# Fitting a minibinder to the strand edge of a universal stress protein

An exposed strand edge poses an awkward chemical problem. Its backbone offers hydrogen bonds, but water supplies those too, so a partner must also suit the oily and charged side chains nearby. Here the edge belonged to a universal stress protein from Halobacteria, and the partner was a 74-residue minibinder.

Target sequence: MIERVLVPVDDSDLATAGLTYVFENFPEAEITVLHVPDITAASNHIASGGRFEDWYSVAQSETKALLEKYRELADEYDISIETAHEVGDPATTILECAIDNEFDQIVIGSHGRHGLPRVFLGSVAETVARRSPVPVVIIHQNTNEE

Starting binder: QLSLEEYDLPEFVLDDPDGSVSAALEAAIEKAGVSSEQVIVILVFRVEPDDGEPERYLAFRVSDGRRFTARFNV

Predicted starting complex, target first:
């Protein structure tokens, strides 16, 4: 029985499809929506002459907006979700979260906001699916159909 | 609508020396005779037999409703 589901998200249609899949298939599960701003993006920002503080401030603002969007989506389904966020390496952070908090399943999109058509799975989905100790559901196309 | 309880034993076994989920999935799609654009949902999981090494499985559903399962450990 699936009781606790971790749903890593970014601002992508596949992340929305992943959360919707969980609402439709596991509506009684404890659902945690996790966003991981990628520490590599901070490094790139600094390498381009930016300040870490400026990157972090934007990342926090964007994270707040993103998680509120998913709370509003959950409200449309009359489903309560927990939200969480943490800056780090996305795949590692997702895996540690799933283990440390004893999630039963991970549901994740095959690609993030900027998918790479060269391969079937983006690097985060590939790493999570390969290393996860719990089942991983990967959403490859939008499953929101009538 | 994929779940662990819906999947039977795999229809075929894949040789995956890299352990890559993407490579195993591409091989399974080719062997199933479908296109990657038809794949909607994939489930990746492990099964631990009573005696032996854990086995990795993937299952996927395509847009026309067909379901496929493959084992891809080496």
């Amino acid at each position: 029985m699936i009781e606790r589901v971790l749903v890593p998200v970014d601002d992508s249609d596949l992340a929305t499809a992943g959360l919707t899949y969980v609402f439709e298939n596991f509506p009684e599960a404890e659902i945690t929506v996790l966003h991981v701003p990628d520490i590599t993006a901070a490094s790139n920002h600094i390498a381009s002459g930016g300040r870490f503080e400026d990157w972090y401030s934007v990342a926090q603002s964007e994270t707040k907006a993103l998680l509120e969007k998913y709370r509003e989506l959950a409200d449309e389904y009359d489903i309560s979700i927990e939200t969480a966020h943490e800056v780090g390496d996305p795949a590692t952070t997702i895996l540690e979260c799933a283990i440390d908090n004893e999630f039963d399943q991970i549901v994740i999109g095959s690609h993030g906001r900027h998918g790479l058509p060269r391969v079937f799975l983006g690097s985060v989905a590939e790493t999570v699916a390969r290393r996860s100790p719990v089942p991983v559901v990967i959403i490859h196309q939008n499953t929101n159909e009538e | 609508q994929l779940s662990l309880e819906e999947y039977d034993l795999p229809e075929f076994v894949l040789d995956d020396p890299d352990g890559s989920v993407s490579a195993a999935l591409e091989a399974a799609i080719e062997k199933a005779g479908v296109s990657s654009e038809q794949v909607i949902v994939i489930l990746v999981f492990r099964v631990e037999p009573d005696d032996g090494e854990p086995e990795r499985y993937l299952a996927f559903r395509v847009s026309d409703g067909r379901r496929f399962t493959a084992r891809f450990n080496v």

All structures and effects on binding described here were computed, not measured.

The binder's second strand paired with the target's Val136 to Gln141, while its first helix lay against Phe120, Leu121 and Glu126. Below, residues numbered above 100 are the target's, and the rest are the binder's unless stated. Each variant was built on the best design so far, called the working design.

## Leu9Glu, Asp18Gly, Ile40Val

With glutamate in place of Leu9, glycine in place of Asp18 and valine in place of Ile40, predicted recognition of the target was better, and this became the working design. Loop positions 9 and 18 had no steady target contact before or after. Val40 kept the backbone bonds to His140 and Gln141 but stopped packing against Thr143. These contacts did not explain the gain.

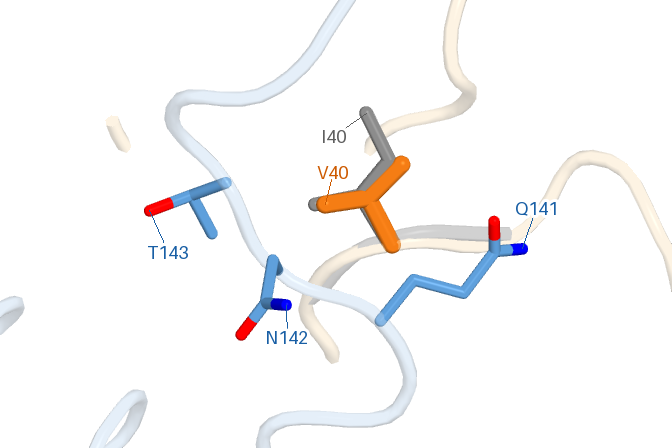
Valine in place of Ile40 near Gln141, Asn142 and Thr143, with the old side chain gray, the new one orange and target residues blue. Dashes in these pictures mark polar contacts in a single prediction; the description keeps to bonds found in a majority of the models.

## Val21Arg, Val41Trp, Leu43Val

According to the model, arginine in place of Val21, tryptophan in place of Val41 and valine in place of Leu43 sharply decreased binding. No reliable docking arrangement emerged. Val21 had nestled against Leu121, Ala129 and Arg130, and Val41 against the target's Tyr21 and Ile139. Charge near Arg130 or bulk on the strand may have interfered.

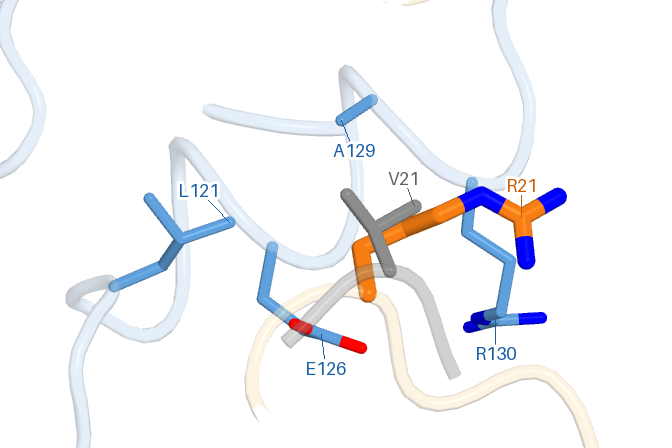
Arginine in place of Val21, with Leu121, Glu126, Ala129 and Arg130.

## Leu25Arg, Gln38Arg, Leu43Phe

Arginine in place of both Leu25 and Gln38, with phenylalanine in place of Leu43, severely compromised predicted affinity. The binder's placement became uncertain. Of the three original residues, only Leu25 had packed firmly, against Phe120, so putting a charge on that oily contact was a plausible cause.

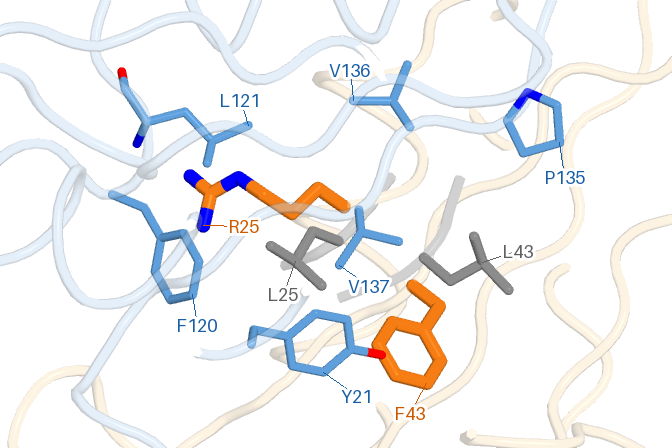
Phenylalanine in place of Leu43 and arginine in place of Leu25, overlaid on the earlier pose near Phe120, Leu121 and Val137.

## Ser20Met, Ile42Val, Arg61Asn

As I read the prediction, methionine in place of Ser20, valine in place of Ile42 and asparagine in place of Arg61 were a loss for binding. Met20 gained packing on Glu126, and position 61 stayed off the interface. The shorter Val42 retained its backbone pairing but lost packing on Phe120 and Ile138. Leu25, Ile29 and Ser36 also left Phe120, suggesting a loosened hydrophobic cluster.

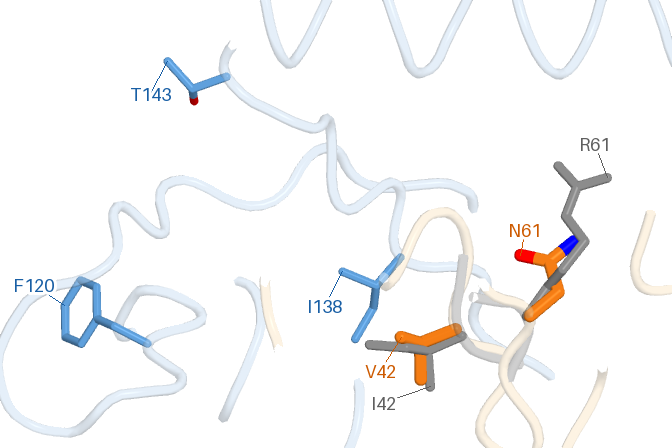
Valine in place of Ile42 and asparagine in place of Arg61, with Phe120, Ile138 and Thr143.

## Glu37Ala, Ser63Arg

With alanine in place of Glu37 and arginine in place of Ser63, computed affinity stood about level with the working design, which was retained. Ala37 preserved the loop's bond to Gln141, which ran through the binder's backbone. Arg63 added a hydrogen bond to Gln141 without evident benefit.

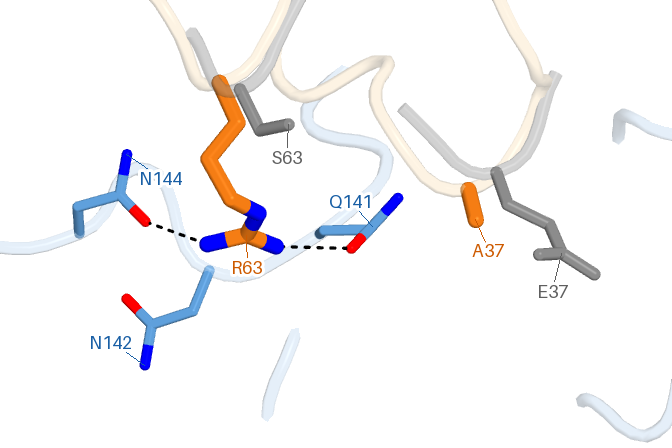
Arginine in place of Ser63 and alanine in place of Glu37, near Gln141 and Asn142.

## Tyr7Asp, Ser36Ala

Aspartate in place of Tyr7 and alanine in place of Ser36 yielded an equivalent predicted binder and were not kept. Position 7 never settled on the target. Ala36 packed against Phe120 as serine had, so the hydroxyl seemed dispensable.

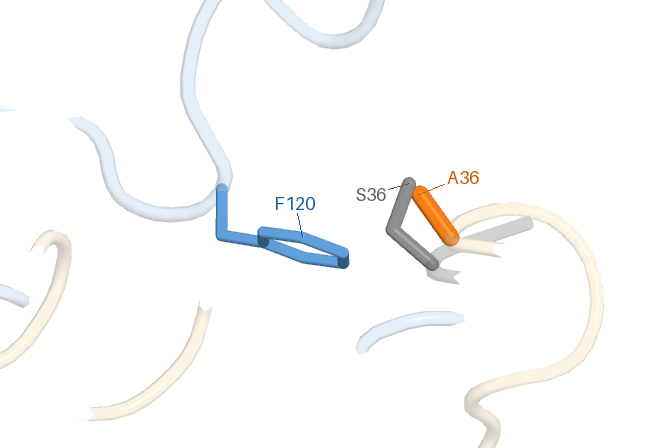
Alanine in place of Ser36, beside Phe120.

## Gly19Asn, Glu37Asp

With asparagine in place of Gly19 and aspartate in place of Glu37, modelled recognition was intact, and the working design stayed. Position 19 still only grazed Arg130. Asp37 lost the backbone bond to Gln141, which apparently mattered little.

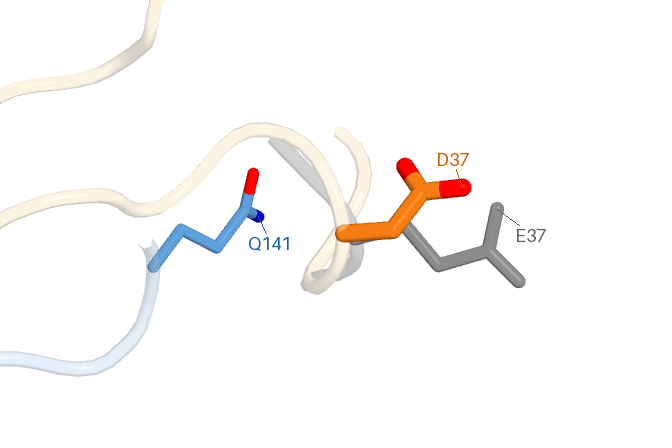
Aspartate in place of Glu37, near Gln141.

## Val41Leu, Ile42Gly

In the model, leucine in place of Val41 and glycine in place of Ile42 greatly decreased binding. Leu41 merely brushed the target's Tyr21 and Ile139. Gly42 kept its backbone pairing but had no side chain to cover Phe120 or Ile138. Both swaps also removed beta-branched residues, which favor strands, so packing and strand stability may have suffered together.

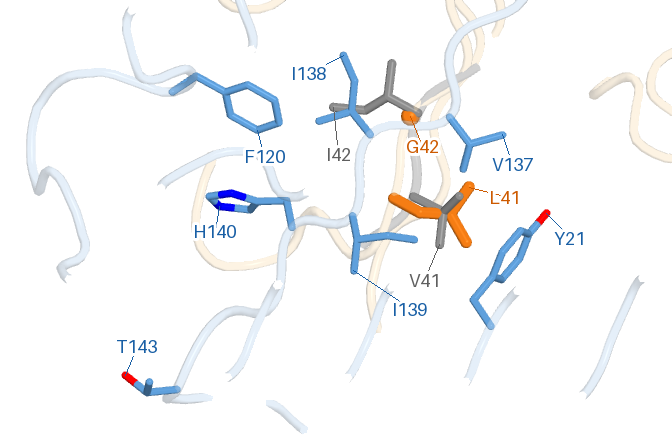
Leucine in place of Val41 and glycine in place of Ile42, with the target's Tyr21, Phe120, Ile138 and Ile139.

## Leu2Tyr, Val21Phe

Tyrosine in place of Leu2 and phenylalanine in place of Val21 compromised predicted affinity. Position 2 remained marginal. Phe21 kept valine's contacts and added packing on Glu126 and Ile138. More contact did not help, perhaps because the ring crowded a spot suited to something smaller.

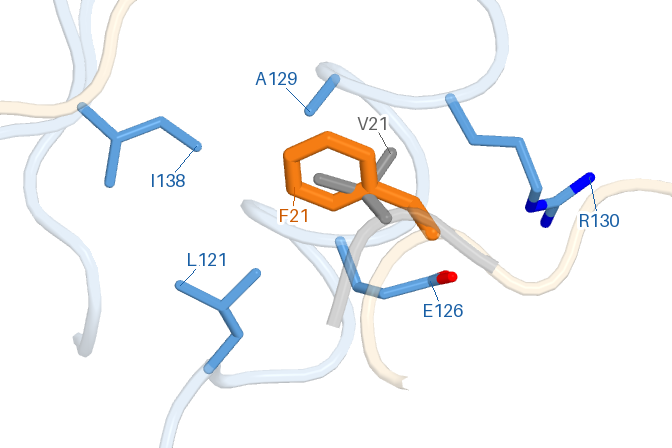
Phenylalanine in place of Val21, among Leu121, Glu126, Ala129, Arg130 and Ile138.

## Ser36Glu, Val41Ile

To my eye, glutamate in place of Ser36 and isoleucine in place of Val41 were a non-event for predicted binding, and neither was kept. Glu36 added a hydrogen bond to His140, while Ile42 lost touch with Phe120. Ile41, beta-branched like valine, preserved the packing on the target's Tyr21 and Ile139.

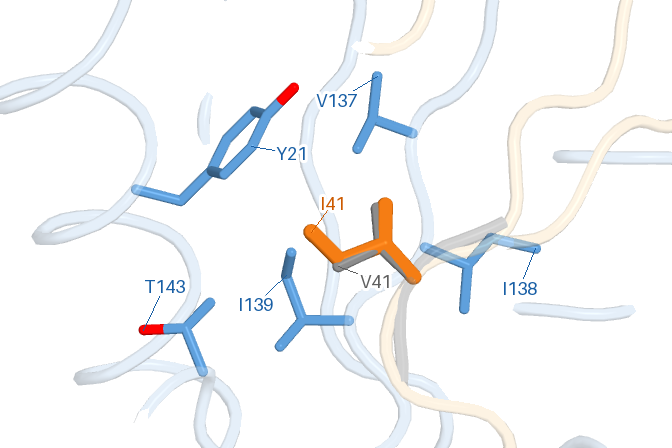
Isoleucine in place of Val41, near the target's Tyr21 and Ile139.

## Ser20Gly, Leu43Ile, Phe45His

After glycine in place of Ser20, isoleucine in place of Leu43 and histidine in place of Phe45, expected affinity stood level with the working design, which remained. Position 20 stayed peripheral, and Ile43 gained packing on Val137. His45 rested on Pro135 as phenylalanine had, suggesting room for a polar ring.

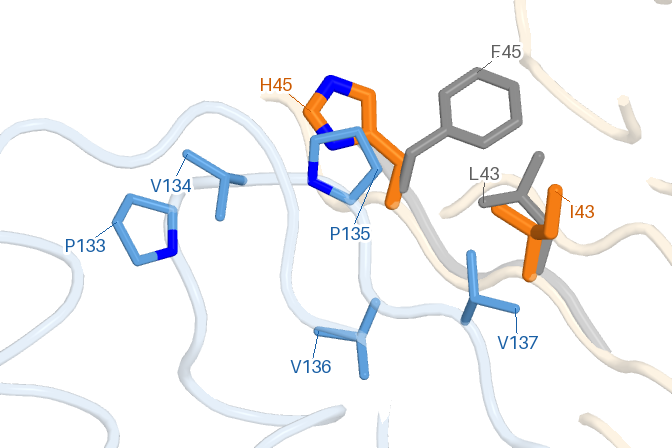
Isoleucine in place of Leu43 and histidine in place of Phe45, along Pro135, Val136 and Val137.

## Val44Tyr, Phe45Leu

Tyrosine in place of Val44 and leucine in place of Phe45 yielded a comparable modelled binder and were set aside. Tyr44 maintained both the backbone pairing with Val136 and the packing on Ala129. Leu45 still covered Pro135, so that contact did not seem to require a ring.

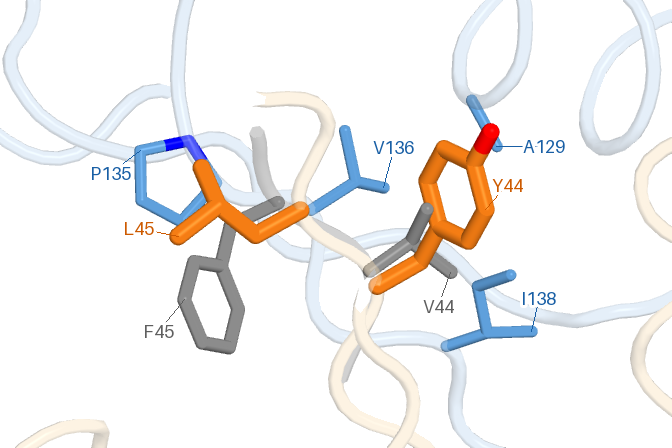
Tyrosine in place of Val44 and leucine in place of Phe45, with Ala129, Pro135 and Val136.

## Leu25His, Arg61Glu

With histidine in place of Leu25 and glutamate in place of Arg61, predicted recognition was poorer. His25 still met Phe120, but Ile29, Ser36 and Val39 no longer did. A polar ring may have organized this oily patch poorly, although the charge reversal at 61, off the interface, could also have contributed.

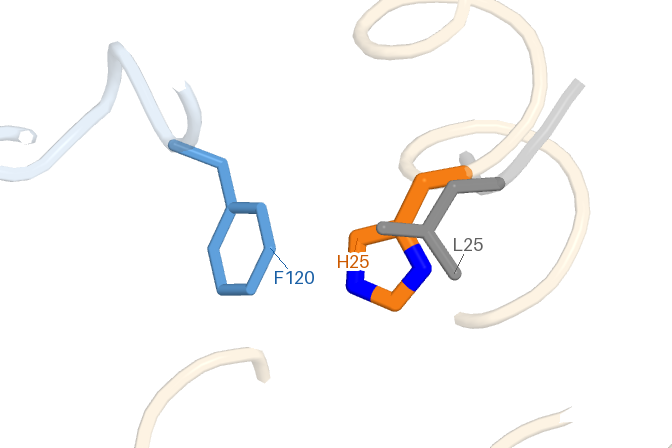
Histidine in place of Leu25, against Phe120.

## Leu2Phe, Leu4His, Gln38Phe

According to the model, phenylalanine in place of both Leu2 and Gln38, with histidine in place of Leu4, strongly decreased binding. Neither phenylalanine found a firm contact, and His4 let go of Pro135. The binder shifted, losing Ser22's side-chain bond to Glu126 and Ser36's packing on Phe120. No single swap could be blamed.

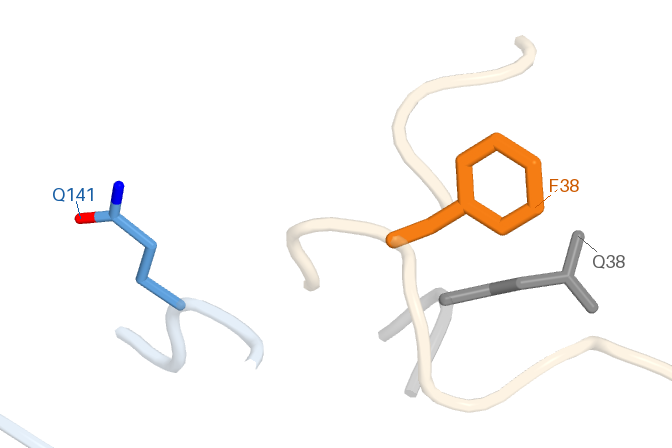
Phenylalanine in place of Gln38, near Gln141.

## Glu37Ala, Arg61Glu, Val62Phe

Alanine in place of Glu37, glutamate in place of Arg61 and phenylalanine in place of Val62 badly compromised computed affinity. Ala37 lost the bond to Gln141, but losing it had been tolerated before. Positions 61 and 62, on the third strand, had no steady target contact, so I suspected an effect on the binder's own fold.

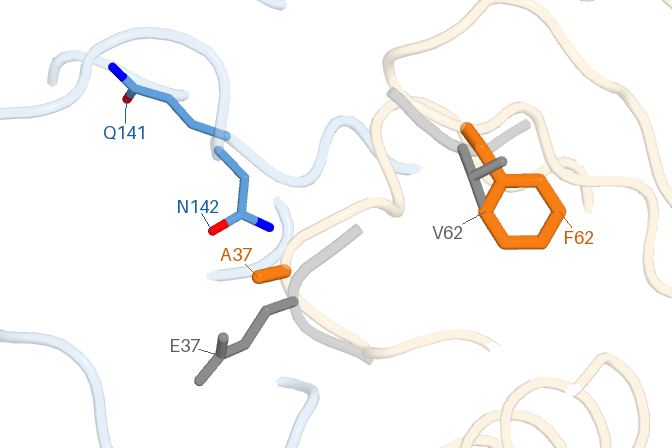
Alanine in place of Glu37 and phenylalanine in place of Val62, with Gln141 and Asn142.

## Ser22Asn, Leu25Tyr

The way I saw it, asparagine in place of Ser22 and tyrosine in place of Leu25 were neutral for predicted binding, and the working design stayed. Tyr25 withdrew from Phe120. Asn22 gave up serine's bonds to Glu126 but packed on Phe120 and bonded to Leu121's backbone, possibly compensating.

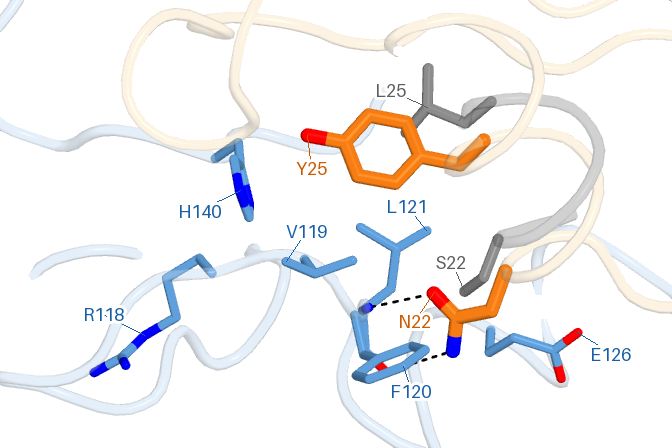
Asparagine in place of Ser22 and tyrosine in place of Leu25, near Phe120, Leu121, Glu126 and His140.

## Val39Ser, Ile42Glu

With serine in place of Val39 and glutamate in place of Ile42, predicted affinity stood far below the working design's. The binder docked differently, with both positions off Phe120 and the pairing between position 42 and Ile138 gone. Burying a carboxylate among those hydrophobic side chains was probably too costly.

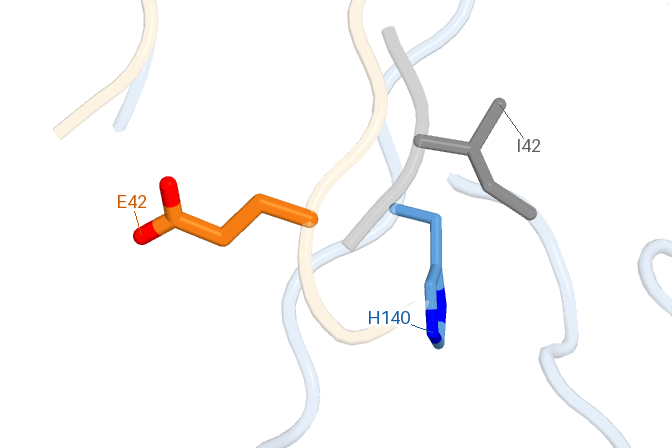
Glutamate in place of Ile42 near His140, with the old binder overlaid on the new pose.

## Leu2Lys, Leu25Phe

Lysine in place of Leu2 and phenylalanine in place of Leu25 yielded a tighter predicted binder, which became the working design. Lys2 only skimmed the target's Asn25 and Phe26. The binder's Phe25 reached Leu121 and His140 as well as Phe120. Its Glu26 joined Phe120 while Val39 and Ile42 left, and Ser36 bonded to His140. The broad nonpolar ring was the likelier contributor, though it was never tried alone.

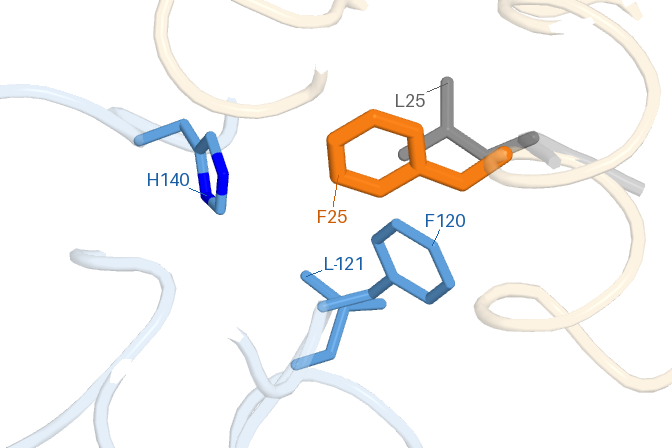
Phenylalanine in place of Leu25, among Phe120, Leu121 and His140.

## The final design

That last variant was the best overall, with a confidently modelled interface and better predicted binding than the start. It carried Lys2, Glu9, Gly18, Phe25 and Val40.

Final binder: QKSLEEYDEPEFVLDDPGGSVSAAFEAAIEKAGVSSEQVVVILVFRVEPDDGEPERYLAFRVSDGRRFTARFNV

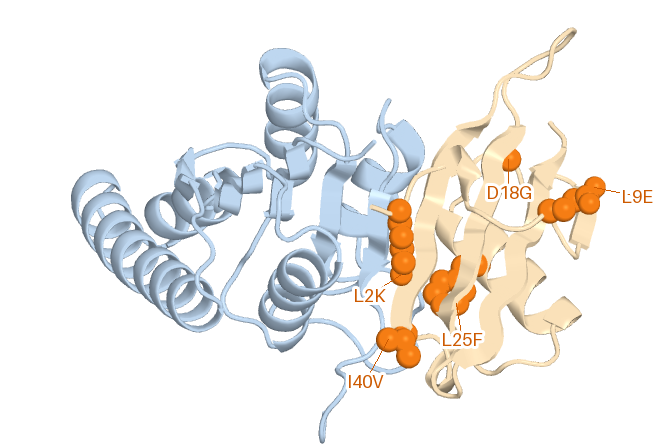
The final complex, with the target pale blue, the binder pale orange and side chains that differ from the start as orange spheres.

## What this target wants

The predictions favored a strand paired through binder positions 40, 42 and 44 with His140, Ile138 and Val136. Beta-branched hydrophobic residues suited it: valine or isoleucine at 41, and isoleucine at 42. On the helix, they favored a compact valine at 21 and a nonpolar ring at 25, against Phe120 and Leu121. Ser22 and Arg46 supplied flanking hydrogen bonds, while positions 36, 37, 44 and 45 tolerated varied side chains.

The predictions argued against bulk at 21, charge at 25, and shrinking or charging 42. Every variant that replaced Arg61 also fared worse, despite its lack of steady target contact. Since swaps always came in groups, each of these preferences remained an inference.